# Antibody variants against a sigma-70 region 4 domain protein

A helical glutamate, hydrogen-bonded by two antibody loops at once, marks this binding site. The target is an RNA polymerase sigma factor 70 region 4 type 2 domain-containing protein from Chromobacteriaceae, and the binder is an antibody Fv. All structures and binding effects here are computed, not measured.

Target sequence: MKLEQFNHVADLIGLKKQSREAVWLMEIDGMTGYAAAKQLDISESTVSRAHARFRRAIKELNAMASHLPLETR

Starting binder: VH: QVQLVQSGAEVKKPGASVKVSCKASGYTFTRYYINWMRQAPGQGLEWMGWIATLTGRTKYADKFQGRVTFTLDTSISTAYMELSRLRSDDTAVYYCARFSSNMSWGNDYWGQGTLVTVSS VL: DVVMTQSPLSLPVTLGQPASISCRSSQSLEDPYIPPSLHWYLQKPGQSPQLLIYKVSDRASGVPDRFSGSGSGTDFTLKISRVEAEDVGVYYCMQTFHYPWTFGQGTKLEIK

A model of the two together, with the target as the first chain:
């Protein structure tokens, strides 16, 4: 996932600084939620909730893209 | 060629503040955290904290909490460290270094250091 | 704070001979899911520190294979199989697992 795409989704769902950093670590660096929480010195539950929100948004965007009208040429 | 270039040496009086800059080049600035360390003359290294360059989130060593502030200007790939209420025992060479956003990895590139001398 | 204790603090070595530096942490760096966050740096005279080893045993880019790291728990070791003149300087271990992140006090390697 490119940085621009990540920021767009994060803005769309209102991820704040703390949650955004945690989700970035997981999605881009492949960190576990446990490791991200330890590095940022925050609760694992905070990380888990933020990541779930981000993944739900991706799923919804993907589903919406498959239902958008396509122009026939 | 990754490079971190720091601002020049400074002489300060007790009670003043100092702001050290760290300009990065040769890589995507928002992909790496910036660590700040210091080294008193003839002494070992001391970690001051880090800043996440993507979000501006900071972590400070407790010893410096309330006296140190890390900031960014991402438009010029530059990190700043400001230390206030300076004391003579703050005399040190201050270093910036980048590290991967994963704490299991080390600081692979360091700035040249900035000497800050605090004397009356 | 986690105290990192290096031994020896001064290490005179004959060129071509092996060298070994110990680093001990006051708390375990072991975790079932996170690799031990223990790193080694060399500060050559008049220079900034440079990364040698990260994650206990991984050599940084451009570091010769005569440098190796090992250890677990609280006990870690840096080894130089054959000391060369350019290896002179102060070696630091650093842990980045417990906040605040802390360095060892340094080991000064000199050619005798």
């Amino acid at each position: 996932m490119k940085l621009e795409q990540f920021n767009h989704v994060a803005d769309l769902i209102g991820l704040k600084k703390q949650s955004r950093e945690a989700v970035w670590l997981m999605e881009i660096d492949g960190m576990t939620g446990y490791a991200a929480a330890k590095q940022l010195d925050i609760s694992e539950s905070t990380v888990s909730r933020a990541h779930a929100r981000f993944r739900r948004a991706i799923k919804e965007l993907n589903a919406m893209a498959s239902h958008l009208p396509l122009e026939t040429r | 060629q990754v490079q971190l270039v720091q601002s020049g040496a400074e002489v300060k009086k007790p009670g003043a503040s100092v702001k050290v800059s760290c300009k990065a080049s040769g890589y995507t600035f928002t992909r790496y955290y910036i660590n700040w360390m210091r080294q008193a003359p003839g002494q070992g290294l001391e970690w001051m904290g880090w800043i996440a360059t993507l979000t501006g989130r900071t972590k400070y060593a407790d010893k410096f909490q309330g006296r140190v502030t890390f900031t960014l200007d991402t438009s010029i790939s530059t990190a700043y460290m400001e230390l206030s209420r300076l004391r003579s025992d703050d005399t040190a060479v201050y270093y910036c270094a980048r590290f991967s956003s994963n704490m299991s990895w080390g600081n692979d590139y360091w700035g040249q250091g900035t000497l800050v001398t605090v004397s009356s | 704070d986690v105290v990192m204790t290096q031994s020896p603090l001064s290490l005179p070595v004959t060129l071509g001979q092996p060298a070994s530096i110990s680093c001990r942490s006051s708390q375990s760096l072991e975790d079932p899911y996170i690799p031990p966050s223990l790193h080694w740096y060399l500060q050559k005279p008049g220079q900034s520190p440079q990364l040698l080893i990260y994650k206990v045993s991984d050599r940084a880019s451009g570091v010769p294979d005569r440098f190796s790291g090992s250890g677990s728990g609280t006990d870690f070791t840096l080894k130089i199989s054959r000391v060369e003149a350019e290896d002179v300087g102060v070696y630091y271990c650093m842990q980045t697992f417990h906040y605040p992140w802390t360095f060892g006090q340094g080991t000064k390697l000199e050619i005798k």

The prefixes H: and L: mark the heavy and light chains, each numbered sequentially; target residues have no prefix. Each variant is compared with its parent, the best design so far.

## T to Q at position H:55, G to E at position H:56

In CDR-H2, H:T55 rests against R20 and hydrogen-bonds to the glutamate, E21, while H:G56 grazes K17. Would glutamine and glutamate here hurt binding?

Result: Yes, they are predicted to hurt, and the parent stays. No reliable pose emerges to show why.

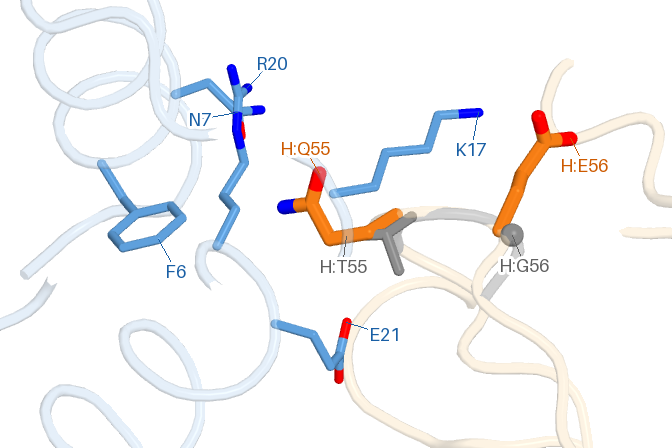
H:T55 to Q and H:G56 to E near K17, R20 and E21, with old side chains gray, new ones orange and target residues blue. In every panel, a dashed line is a polar contact in that particular model; the text follows the consensus of the predictions, so the two can differ.

## T to K at position H:55, S to Y at position H:101

H:T55 hydrogen-bonds to E21, and H:S101 in CDR-H3 to D29 and Q39. With lysine and tyrosine, would the binder hold on more firmly?

Result: No, far less firmly by prediction. The pose is uncertain, but both replacements may be too bulky for these close polar contacts.

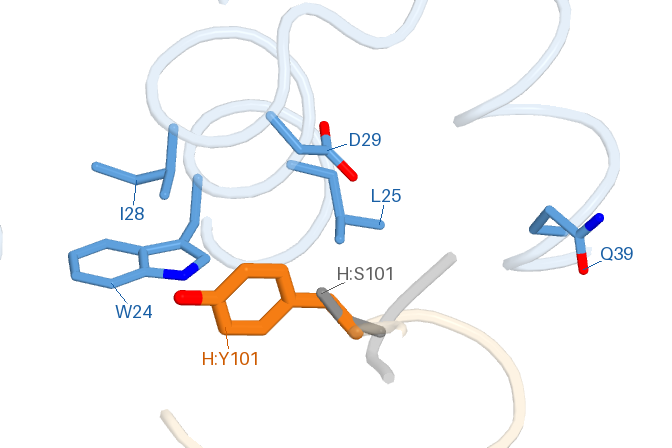
H:S101 to Y, with target W24, L25, D29 and Q39.

## Y to F at position H:33, Y to R at position L:99

H:Y33 hydrogen-bonds to E21, and L:Y99 to the Q39 backbone. Are phenylalanine and arginine a gain or a loss?

Result: Seemingly a large loss in computed binding, with no dependable pose. Phenylalanine lacks a hydroxyl to offer E21, though either substitution could be responsible.

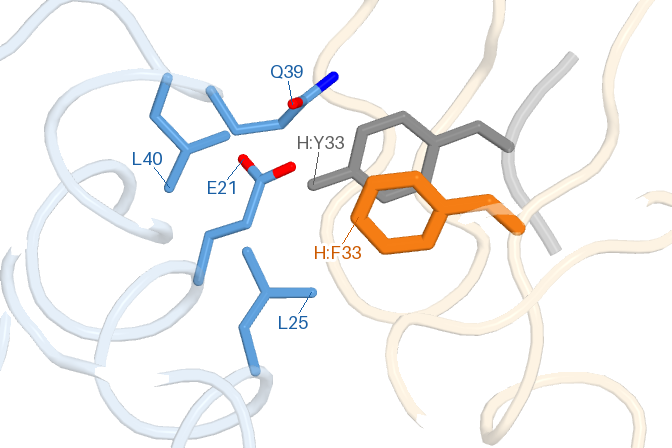
H:Y33 to F, with target E21, L25, Q39 and L40.

## T to I at position H:30, F to M at position H:99

H:T30 in CDR-H1 just brushes the target's L3, and H:F99 in CDR-H3 makes no lasting contact. Are isoleucine and methionine bad news?

Result: No, good news: predicted binding rises sharply, and this variant becomes the parent. H:I30 packs against L3 and H:Y33 against L40, although hydrogen bonds to Q18 and K38 disappear elsewhere. Isoleucine plausibly suits the nonpolar leucine, but H:M99, still out of contact, might contribute indirectly.

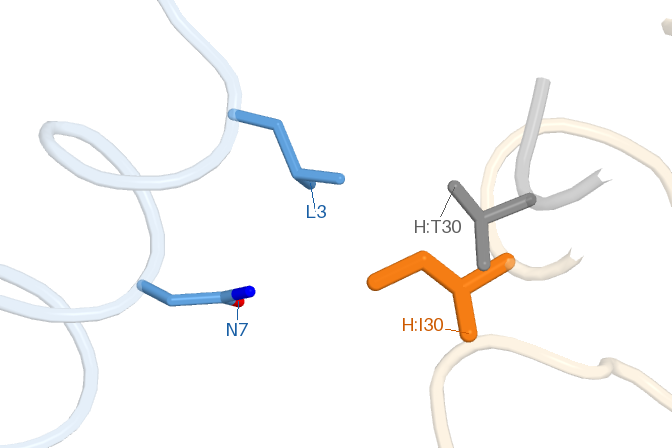
H:T30 to I, with target L3 and N7.

## S to G at position L:37, F to L at position L:97

L:S37 skims Q39, and L:F97 in CDR-L3 lies against K38. What is the call on glycine and leucine: keep, cut or indifferent?

Result: Indifferent; modelled binding is flat, so the parent stays. L:G37 has no stable contact, while L:L97 packs against K38 and adds a hydrogen bond through its own backbone. An aromatic ring seems optional here.

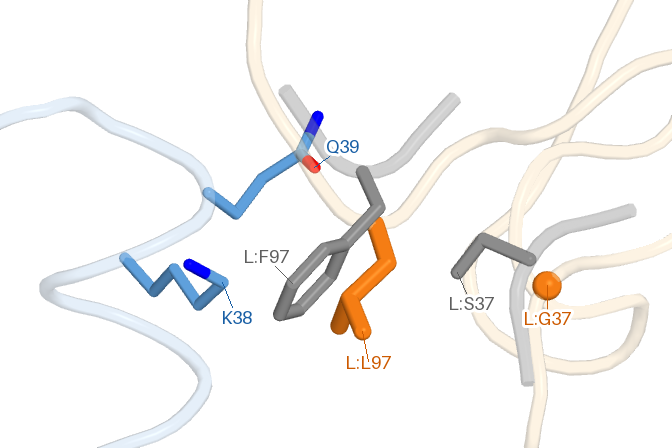
L:F97 to L and L:S37 to G, with target K38 and Q39.

## W to F at position H:105, D to L at position L:31

H:W105 touches the target's L25, and L:D31 in CDR-L1 hydrogen-bonds to Y34. Are phenylalanine and leucine cause for worry?

Result: Yes, binding is predicted to worsen. H:F105 loses contact, and L:L31 leaves Y34 for K38. Leucine's side chain cannot accept a hydrogen bond, which may explain part of the loss.

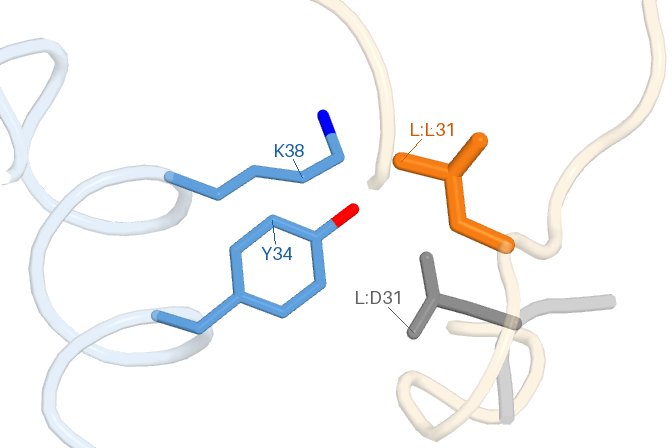
L:D31 to L, with target Y34 and K38.

## I to V at position L:34, Y to T at position L:99

L:I34 nestles against Y34, A35, K38 and Q39, while L:Y99 hydrogen-bonds to the Q39 backbone. Would valine and threonine weaken the hold?

Result: Yes, they are expected to. L:V34 keeps only Y34 and A35, L:T99 loses contact, and the salt bridge from H:K59 to D41 goes. The shorter side chains probably lack the necessary reach.

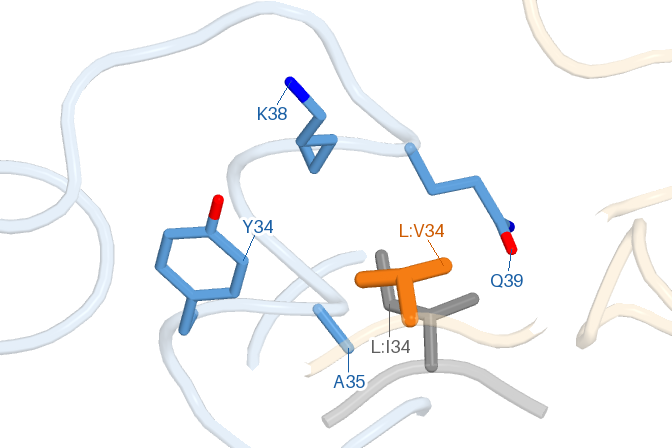
L:I34 to V, with target Y34, A35, K38 and Q39.

## I to M at position H:30, W to R at position H:50

H:I30 and H:W50 cover the target leucines L3 and L40, respectively. Would methionine and arginine grip more firmly?

Result: No, the predicted grip is weaker. H:M30 still meets L3, but H:R50 leaves L40 and only grazes Q39, and H:Y33 loses its hydrogen bond to E21. Replacing an aromatic surface with a charge beside L40 is the likelier cause.

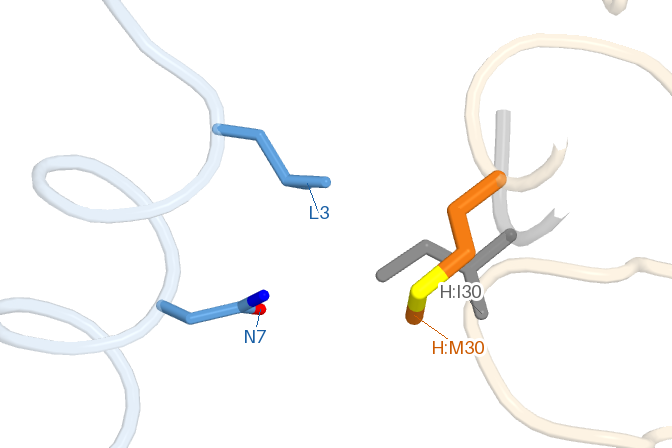
H:I30 to M, with target L3 and N7.

## W to Y at position H:105, Y to P at position L:33

H:W105 leans on the target's L25, and L:Y33 on Y34. Do tyrosine and proline bring a gain or a loss?

Result: Seemingly neither; the prediction is a wash, and the parent stays. H:Y105 loses contact and L:P33 scarcely reaches Y34. Both packing contacts appear dispensable, which points to L:D31 to L as the costlier half of its earlier pair.

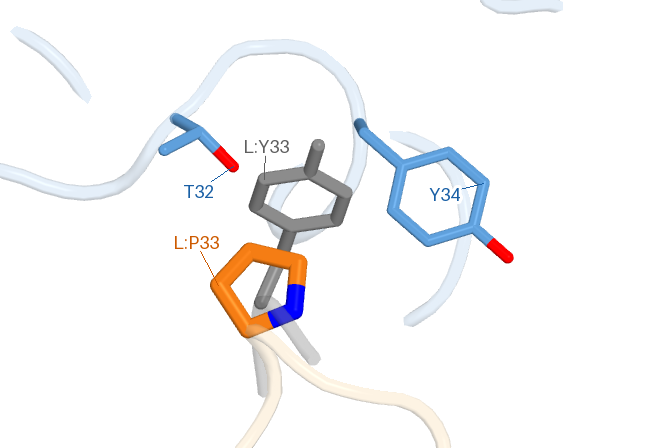
L:Y33 to P, with target T32 and Y34.

## T to W at position H:55, Y to Q at position L:99

H:T55 fits among K17, R20 and E21, and L:Y99 hydrogen-bonds to the Q39 backbone. Are tryptophan and glutamine bad news?

Result: Yes, computed binding suffers badly. Tryptophan may crowd the helix, but without a trustworthy pose that remains a guess.

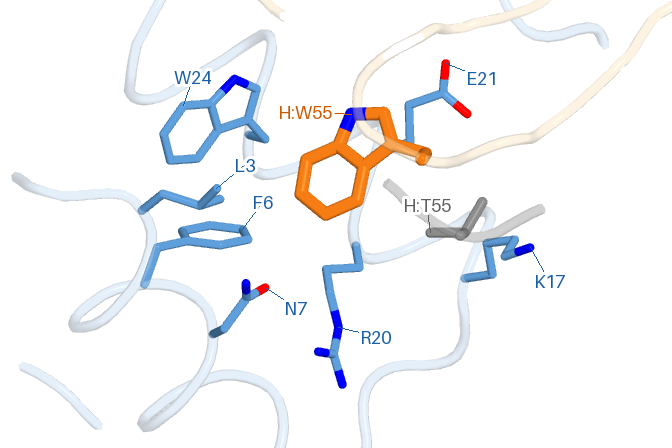
H:T55 to W, with target K17, R20, E21 and W24.

## L to Y at position H:54, D to L at position L:31

H:L54 sits against R20 and W24, and L:D31 hydrogen-bonds to Y34. Tyrosine and leucine: keep, cut or indifferent?

Result: Cut; predicted binding worsens greatly, and the pose is unresolved. The other variant carrying L:L31 loses less, hinting that tyrosine fits poorly at H:54.

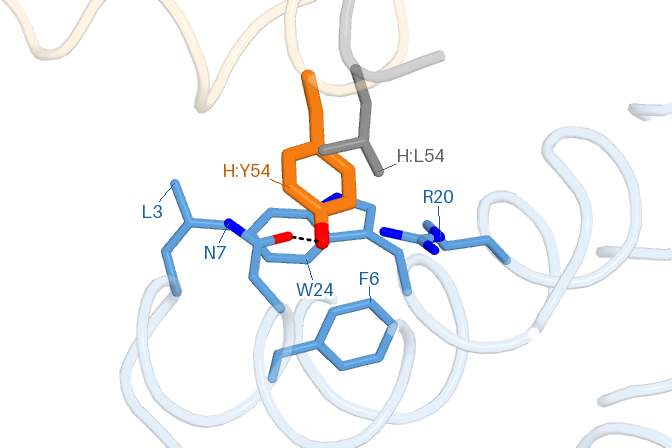
H:L54 to Y, with target L3, R20 and W24.

## T to N at position H:55, K to R at position H:59

H:T55 contacts K17, R20 and E21, while H:K59 forms a salt bridge with D41 in a target loop. Should asparagine and arginine worry us?

Result: Yes, binding is predicted to fall. H:N55 hydrogen-bonds to E21 and the K17 backbone but no longer packs against R20 or E21, and H:R59 loses the salt bridge. Similar polarity and charge apparently cannot make up for altered shape.

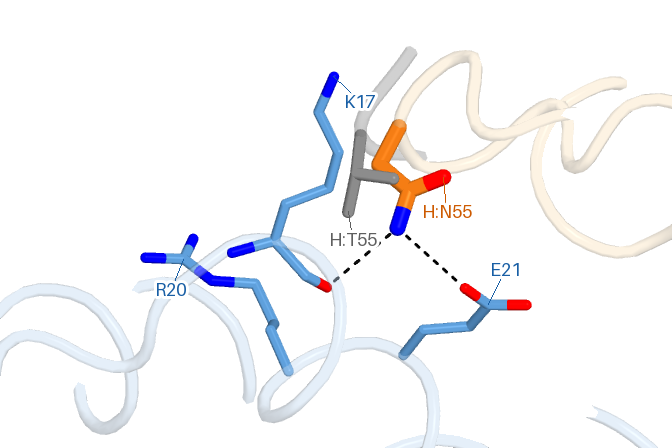
H:T55 to N, with target K17, R20 and E21.

## T to E at position H:55, N to R at position H:102

H:T55 hydrogen-bonds to E21, and H:N102 lightly touches D29. Would glutamate and arginine hurt?

Result: Yes, they are predicted to hurt severely. No pose is convincing, though repulsion between H:E55 and E21 is plausible.

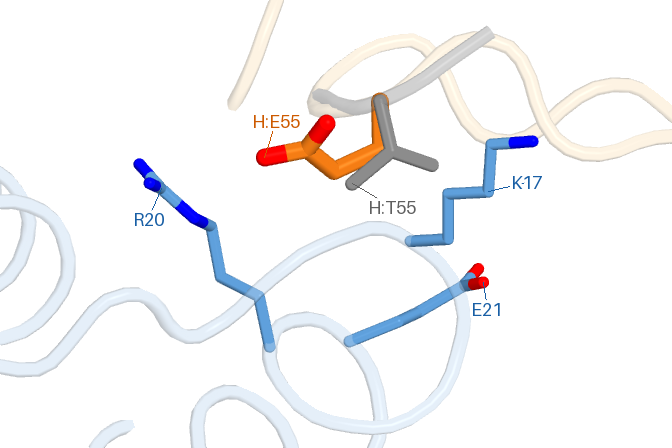
H:T55 to E, with target K17, R20 and E21.

## R to Q at position H:31, R to Y at position H:57

In the parent, H:R31 has no persistent contact. H:R57 touches Q18, forms a salt bridge with E21 and hydrogen-bonds to the L40 backbone. Would glutamine and tyrosine hold the target more firmly?

Result: Yes, far more firmly by prediction, and this variant becomes the parent. H:Y57 gives up the salt bridge but keeps the backbone bond, hydrogen-bonds to Q18 and packs against K17, Q18 and L40. Its ring and hydroxyl likely suit this partly nonpolar patch. H:Q31 remains out of contact, although a contribution cannot be excluded.

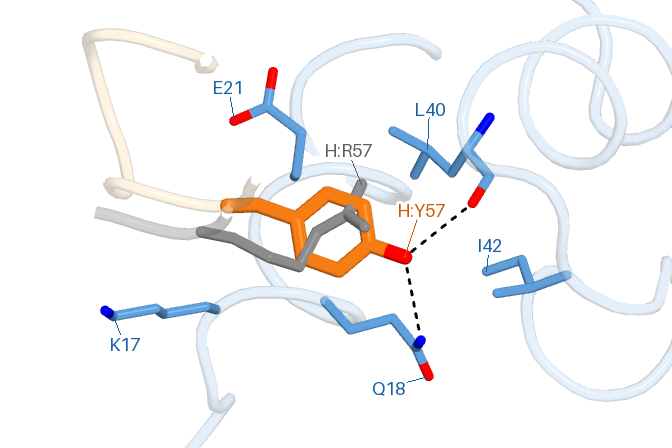
H:R57 to Y, with target K17, Q18, E21 and L40.

## L to I at position H:54, I to L at position L:34

H:L54 rests on W24, and L:I34 on Y34, A35 and K38. Is exchanging these isomers a gain or a loss?

Result: Seemingly neither in computed binding, so the parent stays. Both keep their partners and H:I54 adds L3, while contacts with K17 and L25 lapse elsewhere. Size and hydrophobicity may matter more here than branching.

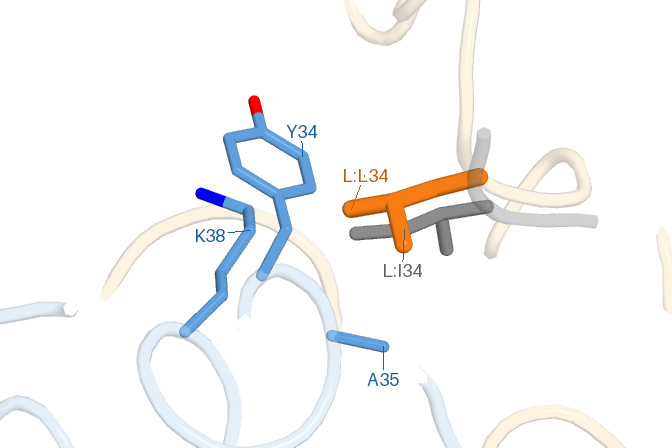
L:I34 to L, with target Y34, A35 and K38.

## The best design and what this target wants

The best design carries four substitutions: T to I at position H:30, R to Q at H:31, R to Y at H:57 and F to M at H:99. It is predicted to bind far better than the start, with a confidently modelled interface.

Final binder: VH: QVQLVQSGAEVKKPGASVKVSCKASGYTFIQYYINWMRQAPGQGLEWMGWIATLTGYTKYADKFQGRVTFTLDTSISTAYMELSRLRSDDTAVYYCARMSSNMSWGNDYWGQGTLVTVSS VL: DVVMTQSPLSLPVTLGQPASISCRSSQSLEDPYIPPSLHWYLQKPGQSPQLLIYKVSDRASGVPDRFSGSGSGTDFTLKISRVEAEDVGVYYCMQTFHYPWTFGQGTKLEIK

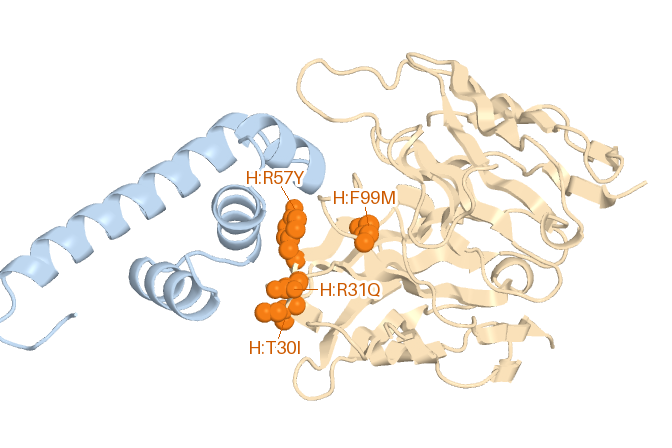
The final complex, with the target pale blue, the binder pale orange and side chains that differ from the start as orange spheres.

Because substitutions come in pairs, each position's preference is an inference. The predictions favor hydroxyl groups at H:Y33 and H:T55 for E21 and at H:S101 for D29, with tyrosine at H:57 spanning Q18 and L40. They favor nonpolar cover from H:I30 on L3, H:W50 on L40, and leucine or isoleucine at H:54 and L:34. Polar links from H:K59 to D41, L:D31 to Y34 and L:Y99 to the Q39 backbone complete the pattern.

The predictions disfavor replacing H:T55 or L:Y99, since every variant that does so ranks lower. They also argue against arginine at H:50, bulky rings at H:54 or H:101, and removing the hydrogen-bonding groups of H:Y33 or L:D31.